A minibinder against a DUF2240 family protein

A tyrosine marks this site on a DUF2240 family protein from Methanohalophilus, lying on a largely helical surface among leucines, valines and charged side chains. The binder is a helical protein of 64 residues.

Target sequence: MDELKCVVAGPFKRNEGGSMLPQDFEFSLSFDLKWMTPEQASKILDIALNSHLLYVEDEQLHPAFDPSTVDIPRGFIPSKDILHQITLVDQILEYIASCSNMDLKQVVSLVNNRHENLSGMVDVEVAALIIGRELGCDLDKFYERVLQNVSSNG

Starting binder: SDRYREFMEIYLDFLYALSVGGDEEEIERLIERARELAEEDPRFRRFYREMERMRDEYYRRRRR

The predicted pose of the binder on its target:
Amino acid sequence: MDELKCVVAGPFKRNEGGSMLPQDFEFSLSFDLKWMTPEQASKILDIALNSHLLYVEDEQLHPAFDPSTVDIPRGFIPSKDILHQITLVDQILEYIASCSNMDLKQVVSLVNNRHENLSGMVDVEVAALIIGRELGCDLDKFYERVLQNVSSNG
Amino acid sequence: SDRYREFMEIYLDFLYALSVGGDEEEIERLIERARELAEEDPRFRRFYREMERMRDEYYRRRRR
């Protein structure tokens, strides 16, 4: 959690904690700070909104915390664990969308609903596996990676 | 590996049963199969214990 907060705070510290457009947030993470790819930045934005670290008002992103209180170490780079988890979830969701011929947004909605129905008892990538199986997709290639991630969160 | 696949299938079946309010007989059958795999392979023991906790919480909520 502290690492995610550092990642989210980065774009806002340059802007004195002011609001910014979602695309400016993503651009800052990917092109300004060079911390991640644009695709990973988009996923960080989704996670930050779902975690209530950010909120939207007047089509702009606002931090729900004071970014000046977050000390970002000199030379900070997001860990491979946080970036790998984002990539894994994205790979599973894209695979399900392709397999089921559904729009990616539809898949995300189903997965988020299932994750909420399980009261957060499982990580979102596990909820994605559940949805993918229900849709008839063969998710075997993701099983070991997901199982290892659940173990490490323990 | 084939053991990861077998365990994950049982785990996902178990989670599905919890999410749809599944039959207690089905839930207990899946737990027993997971226990057998965890006895043979230490890699799954933590997950099996989590399944037991989820099952216990599930029964507690439904019997209230």
């Amino acid at each position: 959690m502290d690492e995610l907060k550092c990642v989210v705070a980065g774009p806002f510290k340059r802007n004195e904690g002011g609001s910014m457009l979602p695309q400016d947030f993503e651009f800052s993470l990917s092109f300004d700070l060079k911390w991640m790819t644009p695709e990973q930045a988009s996923k960080i934005l989704d996670i930050a909104l779902n975690s209530h670290l950010l909120y939207v008002e007047d089509e702009q992103l606002h931090p729900a915390f004071d970014p000046s209180t977050v000390d970002i170490p000199r030379g900070f780079i997001p860990s491979k664990d946080i970036l790998h988890q984002i990539t894994l979830v994205d790979q599973i969701l894209e695979y399900i969308a392709s397999c089921s011929n559904m729009d990616l947004k539809q898949v995300v909605s189903l997965v988020n609903n299932r994750h909420e129905n399980l009261s957060g008892m499982v990580d979102v990538e596990v909820a994605a596996l559940i949805i993918g199986r229900e849709l008839g997709c063969d998710l075997d290639k993701f099983y070991e990676r997901v199982l290892q991630n659940v173990s490490s969160n323990g | 590996s084939d053991r990861y696949r077998e365990f994950m299938e049982i785990y996902l079946d178990f989670l599905y049963a919890l999410s749809v309010g599944g039959d207690e007989e089905e839930i207990e059958r899946l737990i027993e199969r997971a226990r057998e795999l965890a006895e043979e392979d230490p890699r799954f023991r933590r997950f099996y214990r989590e399944m037991e906790r989820m099952r216990d919480e599930y029964y507690r909520r439904r019997r209230r």

All structures here are predicted, and the binding outcomes are computed from them rather than measured.

The binder's first helix lays Met8, Leu12 and Leu15 across the target's Tyr143 and nearby hydrophobic residues, while its third helix reaches the target's Leu147 and Met121. Throughout, residues numbered up to 64 are the binder's and those above 100 are the target's. Each round modifies the working design, the best so far, and is compared with it.

1. With Glu9→Asp, Tyr16→Thr and Phe47→Asn, predicted binding improves. In the first helix, Asp9 keeps the salt bridge to Arg133 and the hydrogen bond to Tyr143, while Thr16 stays peripheral. In the third, Asn47 retains Leu147 but gives up Val150 and Ser151. These contacts do not explain the gain, and all three substitutions enter the working design.

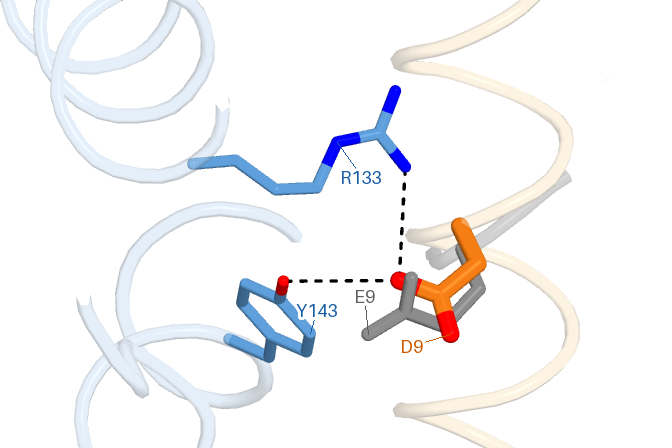
Glu9→Asp beside Arg133 and Tyr143, with the old side chain gray, the new one orange and target residues blue. In every panel, a dashed line is a polar contact in that particular model; a bond that most other predictions lack is treated as absent in the text.

2. After Glu57→Leu, computed binding appears unchanged. Neither side chain makes a lasting target contact from this third-helix position, and Glu57 stays.

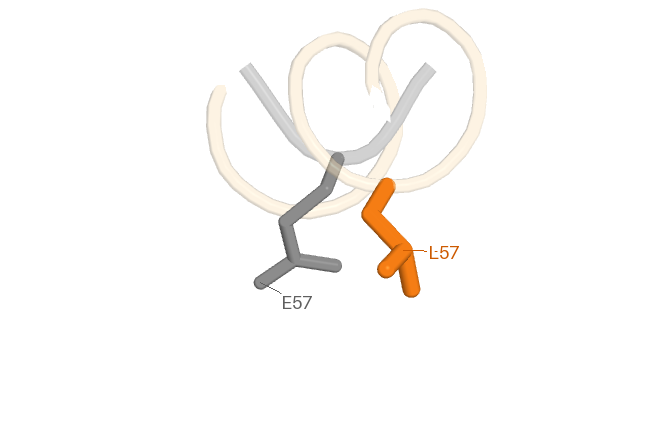
Glu57→Leu, with no target residue near enough to draw.

3. The Phe7→Val, Leu12→Phe and Arg61→Lys mutant looks like a step backward in the prediction. Phe12 adds Val126 to the leucine's contacts, but the small Val7 no longer reaches Leu147, and Lys61 loses the hydrogen bond to Ser119. Met8 also leaves Leu129, so the larger ring may disturb its neighbors. None is kept.

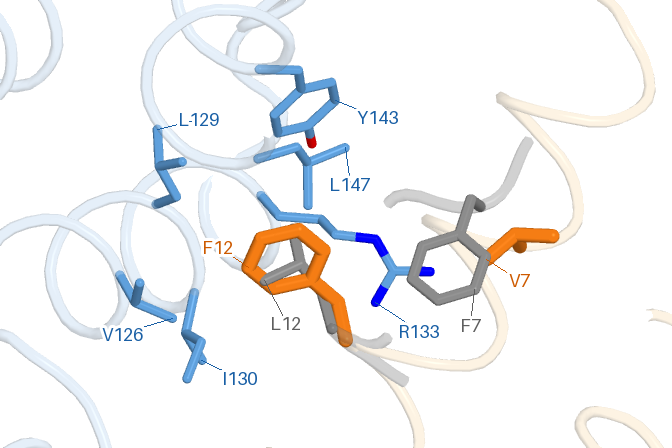
Leu12→Phe and Phe7→Val with Val126, Leu129, Ile130, Arg133, Tyr143 and Leu147.

4. Together, Arg5→His, Leu15→Phe and Asn47→Tyr presumably make the binder inferior to the working design in predicted binding. Tyr47 gains hydrogen bonds to Ser151 and the Leu147 backbone, but Phe7 and Phe44 come off Leu147. His5, probably mostly neutral, loses the salt bridges to Asp138 and Asp140, and Phe15 loses Ile130. The losses seem to outweigh the new bonds.

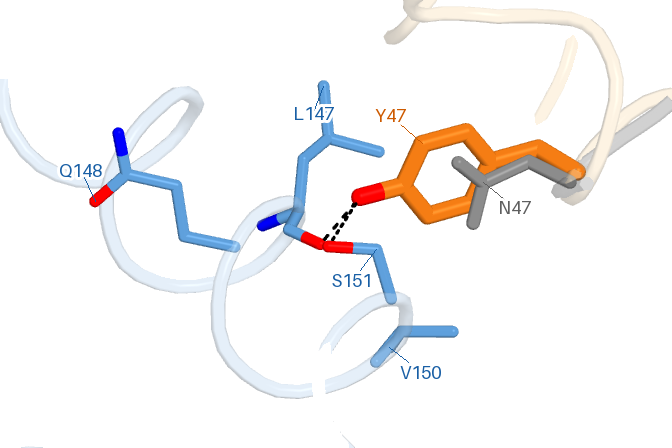
Asn47→Tyr beside Leu147, Gln148, Val150 and Ser151.

5. Carrying Arg5→Asp, Met8→Gly and Leu18→Thr, the binder is predicted to interact far more weakly, and it cannot be placed reliably on the target. Leu18 only grazed Met121, so the likelier causes are an acid facing Asp138 and Asp140, and a helix-weakening glycine where methionine covered Leu129, Tyr143, Val146 and Leu147.

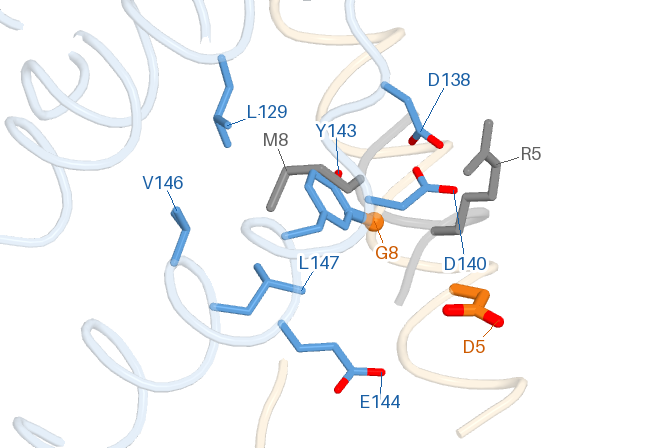
Met8→Gly and Arg5→Asp with Leu129, Asp138, Asp140, Tyr143, Glu144, Val146 and Leu147.

6. Following Asp9→Trp, predicted affinity is maintained. The indole trades the Arg133 salt bridge for packing against Arg133 and Tyr143, and the hydrogen bond to Tyr143 survives. A negative charge seems dispensable here, but Asp9 stays.

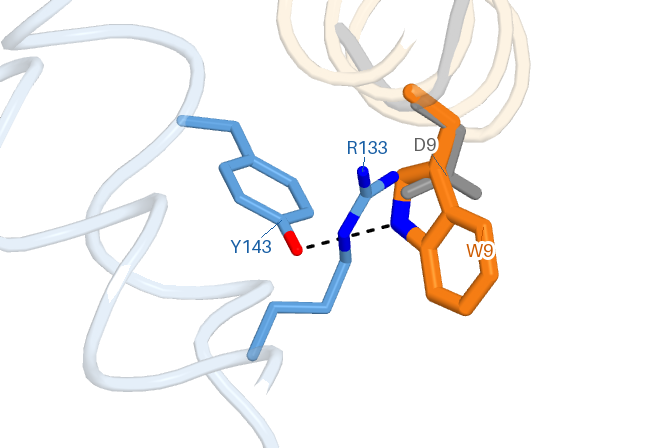
Asp9→Trp beside Arg133 and Tyr143.

7. With Tyr11→Phe, Leu12→Met and Asn47→Ser, modelled binding worsens. Met12 touches the same residues as leucine, but Phe11 loses a light contact with Val122 and Val126, and Ser47 only skims Leu147. Phe7 and Met8 also shed contacts, suggesting a general loosening that cannot be pinned on one substitution.

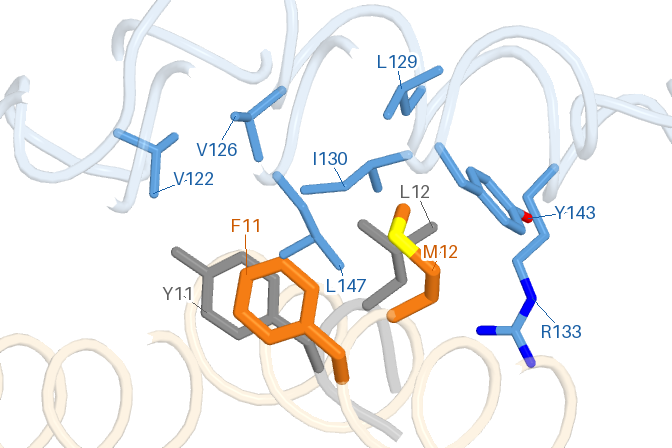
Leu12→Met and Tyr11→Phe with Val122, Val126, Leu129, Ile130, Arg133, Tyr143 and Leu147.

8. After Met8→Leu, computed binding appears reduced. Leucine keeps Tyr143 and Leu147 but misses Leu129 and Val146, and Asn47 slips off Leu147. Methionine's longer, unbranched chain probably fits this hydrophobic patch better, so it stays.

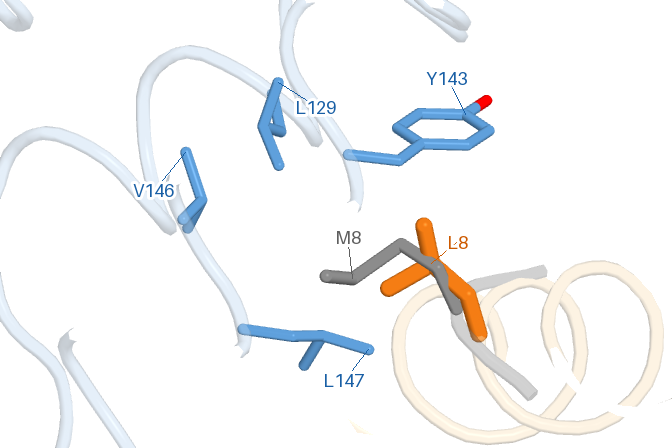
Met8→Leu among Leu129, Tyr143, Val146 and Leu147.

9. The Asp13→Glu, Arg46→Ser and Asn47→Gly mutant looks like a setback in the model. Despite its charge, Glu13 does not preserve the salt bridge to Arg133. Ser46 lacks arginine's hydrogen bond to the Ser151 backbone, and Gly47 has no side chain to set against Leu147. A new contact between Glu50 and Val150 apparently cannot compensate.

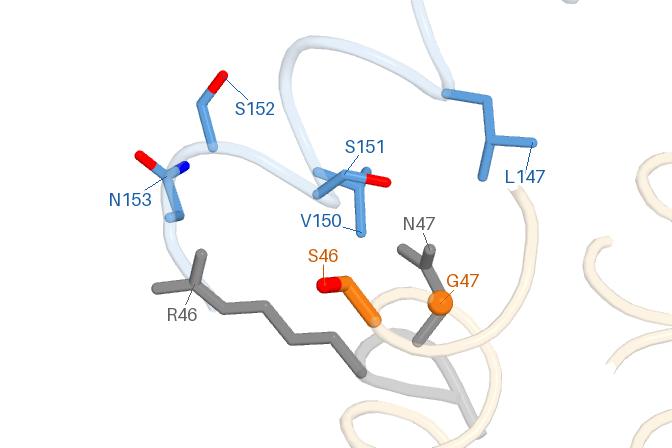
Arg46→Ser and Asn47→Gly with Leu147, Val150, Ser151, Ser152 and Asn153.

10. Together, Leu12→Val, Ser19→His and Arg46→Ser presumably leave the binder far inferior in predicted binding, and no dependable complex emerges. Valine may be too short to span Leu129, Ile130, Arg133 and Tyr143, and histidine may crowd Leu118, where serine sat. Arginine's hydrogen bond is at stake too, so the cause remains open.

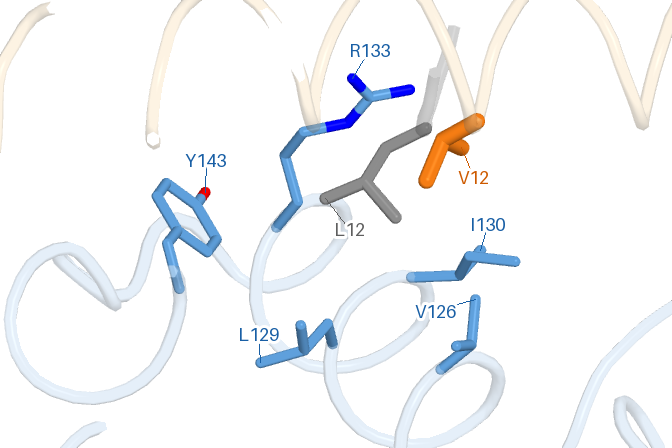
Leu12→Val with Val126, Leu129, Ile130, Arg133 and Tyr143.

11. Carrying Phe7→Leu, Leu12→Gln and Leu18→Phe, the binder forms a much weaker predicted interaction, again with no trustworthy placement. A polar amide would be a poor partner for Leu129 and Ile130, although losing the ring against Leu147 or adding bulk near Met121 could also contribute.

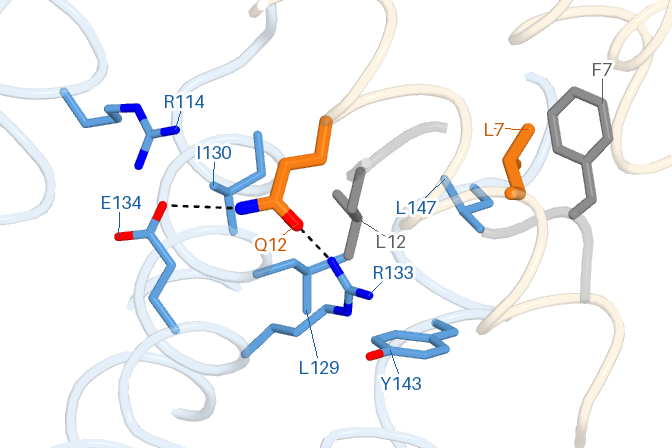
Leu12→Gln and Phe7→Leu with Arg114, Leu129, Ile130, Arg133, Glu134, Tyr143 and Leu147.

12. Following Arg5→Lys, predicted affinity stays level. Lysine drops the salt bridge to Asp138 but keeps the one to Asp140 and still lies against Tyr143. Either long, positive side chain seems to serve, and the working design retains arginine.

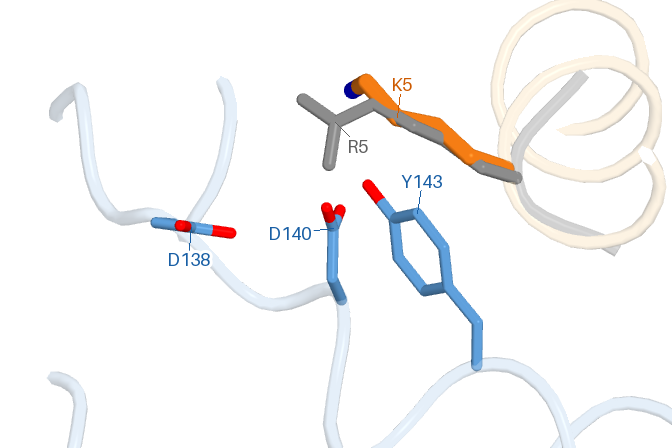
Arg5→Lys beside Asp138, Asp140 and Tyr143.

13. With Tyr11→Val, Leu15→Asp and Arg46→Leu, predicted binding worsens sharply, and the binder's position becomes uncertain. Aspartate would put a charge against the hydrophobic Val122 and Ile130, a plausible cause. However, Val11 also shortens the reach toward Val126, and Leu46 cannot replace arginine's hydrogen bond.

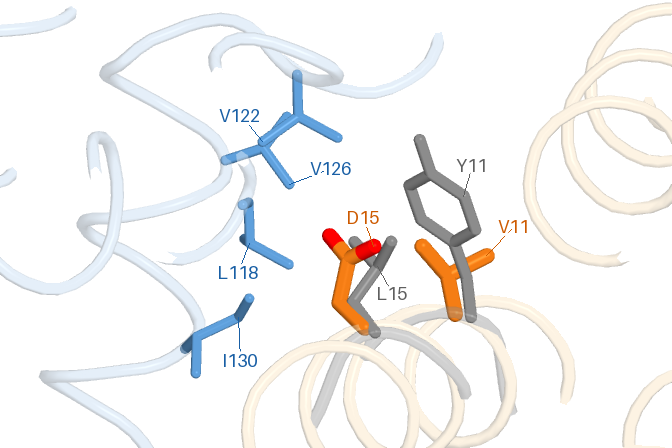
Leu15→Asp and Tyr11→Val, laid onto the earlier design's pose, with Leu118, Val122, Val126 and Ile130.

14. After Met54→Val, computed binding appears improved. Valine still rests on Met121 from the third helix, and the gains come elsewhere: Tyr11 meets Val126, Glu50 meets Val150, and Asn47 hydrogen-bonds to the Leu147 backbone, although Leu12 leaves Tyr143. The smaller side chain may let the helices settle differently. Val54 joins the working design.

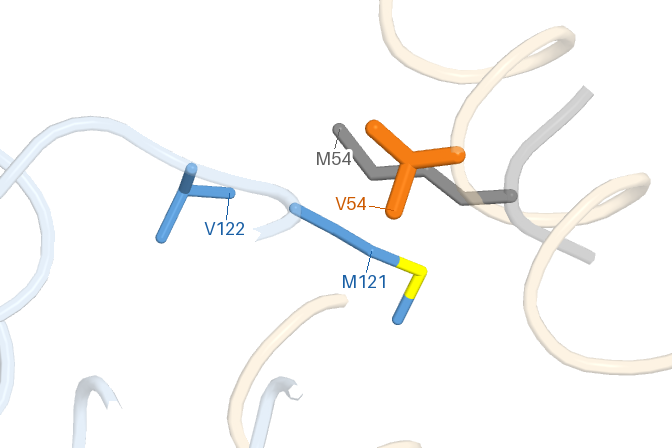
Met54→Val beside Met121 and Val122.

15. The Arg62→Leu mutant looks like a wash in the prediction. Near the end of the third helix, neither side chain engages the target consistently, and Arg62 stays.

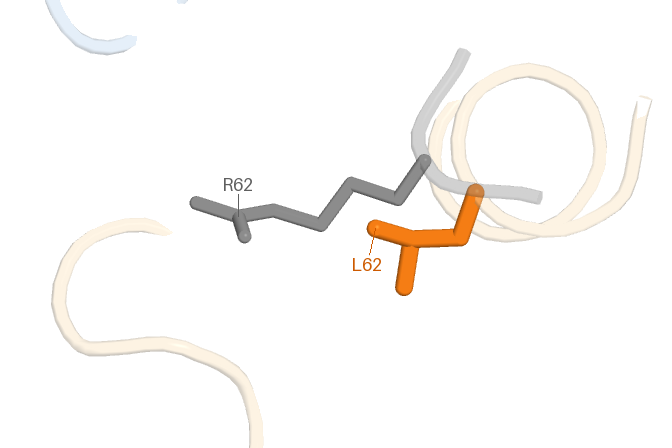
Arg62→Leu, with no target residue close enough to show.

16. Together, Tyr4→Ser, Arg5→Lys and Leu18→Val presumably make the binder superior to the working design in predicted binding. Ser4 exchanges tyrosine's packing on Glu144 and Leu147 for a hydrogen bond to Glu144, which Ser1 now also bonds. Lys5 keeps the Asp140 salt bridge, and Val18 only brushes Leu118. Lysine alone was neutral earlier, so the new bonds may explain the gain, even though Met8 loses Leu129 and Val146 and Asp9 nears the like-charged Asp140. All three are carried forward.

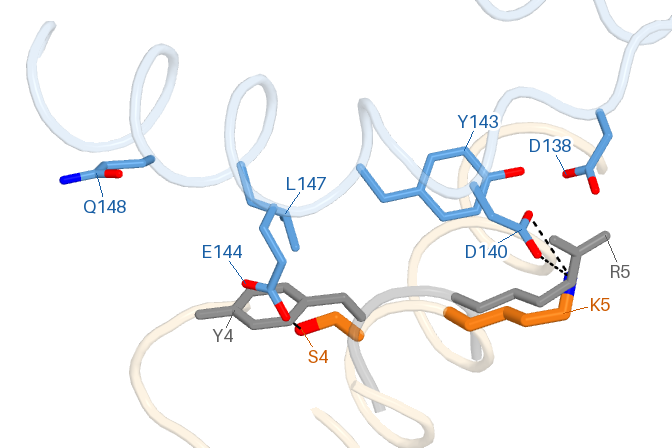
Arg5→Lys and Tyr4→Ser with Asp138, Asp140, Tyr143, Glu144, Leu147 and Gln148.

17. Carrying Glu50→Asn, the binder forms a weaker predicted interaction. Asparagine hydrogen-bonds to the Met121 backbone but abandons glutamate's packing on Val122, while Ser19 loses Asn117 and Leu118. The shorter side chain may shift this edge of the interface, and Glu50 stays.

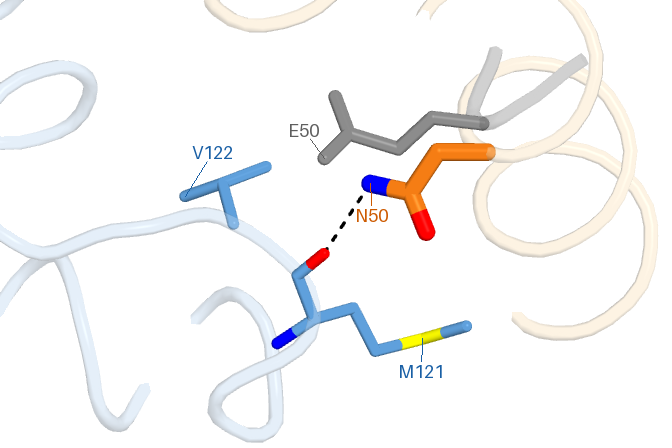
Glu50→Asn beside Met121 and Val122.

18. Following Leu15→Ala, predicted affinity decreases steeply. A methyl group only grazes Val122 and Ile130, where leucine sat firmly, and Glu50 loses Val122 as Ser19 loses Asn117. New contacts from Val18 and Asn47 do not rescue it. With the earlier phenylalanine and aspartate variants, this suggests a need for a medium-sized hydrophobe.

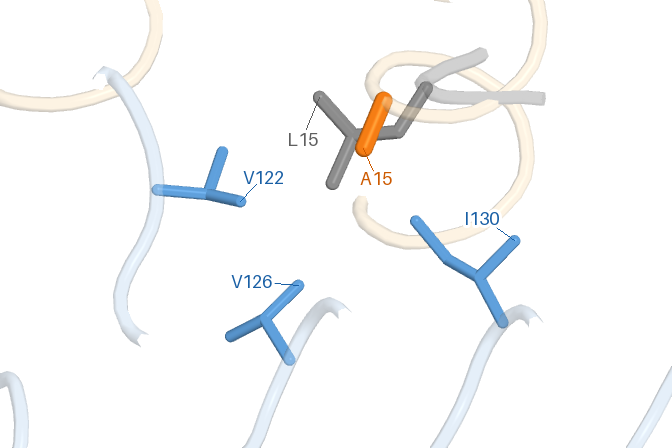
Leu15→Ala with Val122, Val126 and Ile130.

19. With Phe44→Glu, modelled binding worsens greatly. The third-helix ring lay against Leu147, whereas glutamate finds no stable partner, and Ser1 and Ser4 lose their hydrogen bonds to Glu144. A charge in this hydrophobic cluster probably unsettles the start of the first helix as well. Phe44 stays.

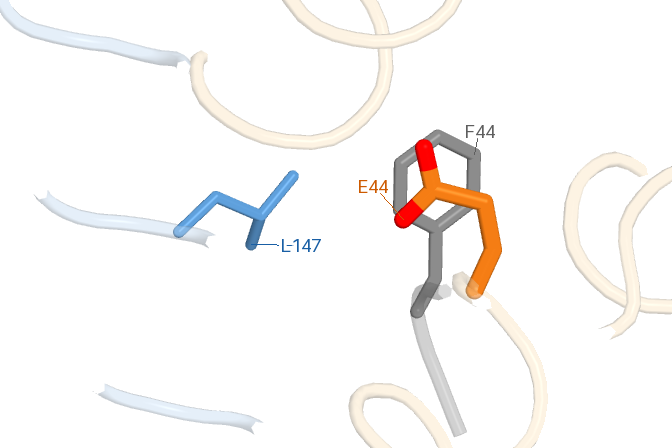
Phe44→Glu beside Leu147.

The best design is the one from round 16, with a confidently modelled interface and far better predicted binding than the start. It carries Tyr4→Ser, Arg5→Lys, Glu9→Asp, Tyr16→Thr, Leu18→Val, Phe47→Asn and Met54→Val.

Final binder: SDRSKEFMDIYLDFLTAVSVGGDEEEIERLIERARELAEEDPRFRRNYREMERVRDEYYRRRRR

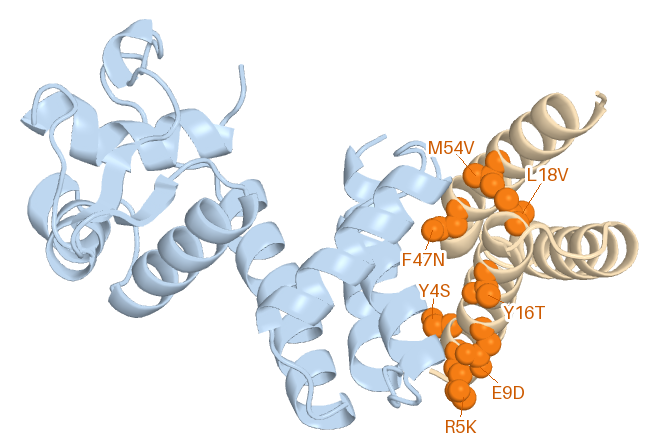
The final complex, with the target pale blue, the binder pale orange and side chains that differ from the start as orange spheres.

For this target, the predictions favor a well-fitted hydrophobic center: leucine at binder position 15 against Val122 and Ile130, methionine at 8 against Tyr143 and Leu147, and phenylalanine at 44 against Leu147. Single substitutions support each of these. Leu12 on Leu129 and Phe7 on Leu147 also look worth keeping, though they were only changed alongside other residues.

Around that center, the models favor lysine or arginine at 5 facing Asp140, glutamate at 50 against Val122, and valine over methionine at 54. Less directly, they support Ser4 near Glu144, Asp13 near Arg133 and Arg46 near Ser151. Position 9 tolerates aspartate or tryptophan, and leucine at 57 or 62 makes little difference. The changes to avoid are those that shrink the central hydrophobes, put charged or polar groups in their place, or turn an acid toward Asp138 and Asp140.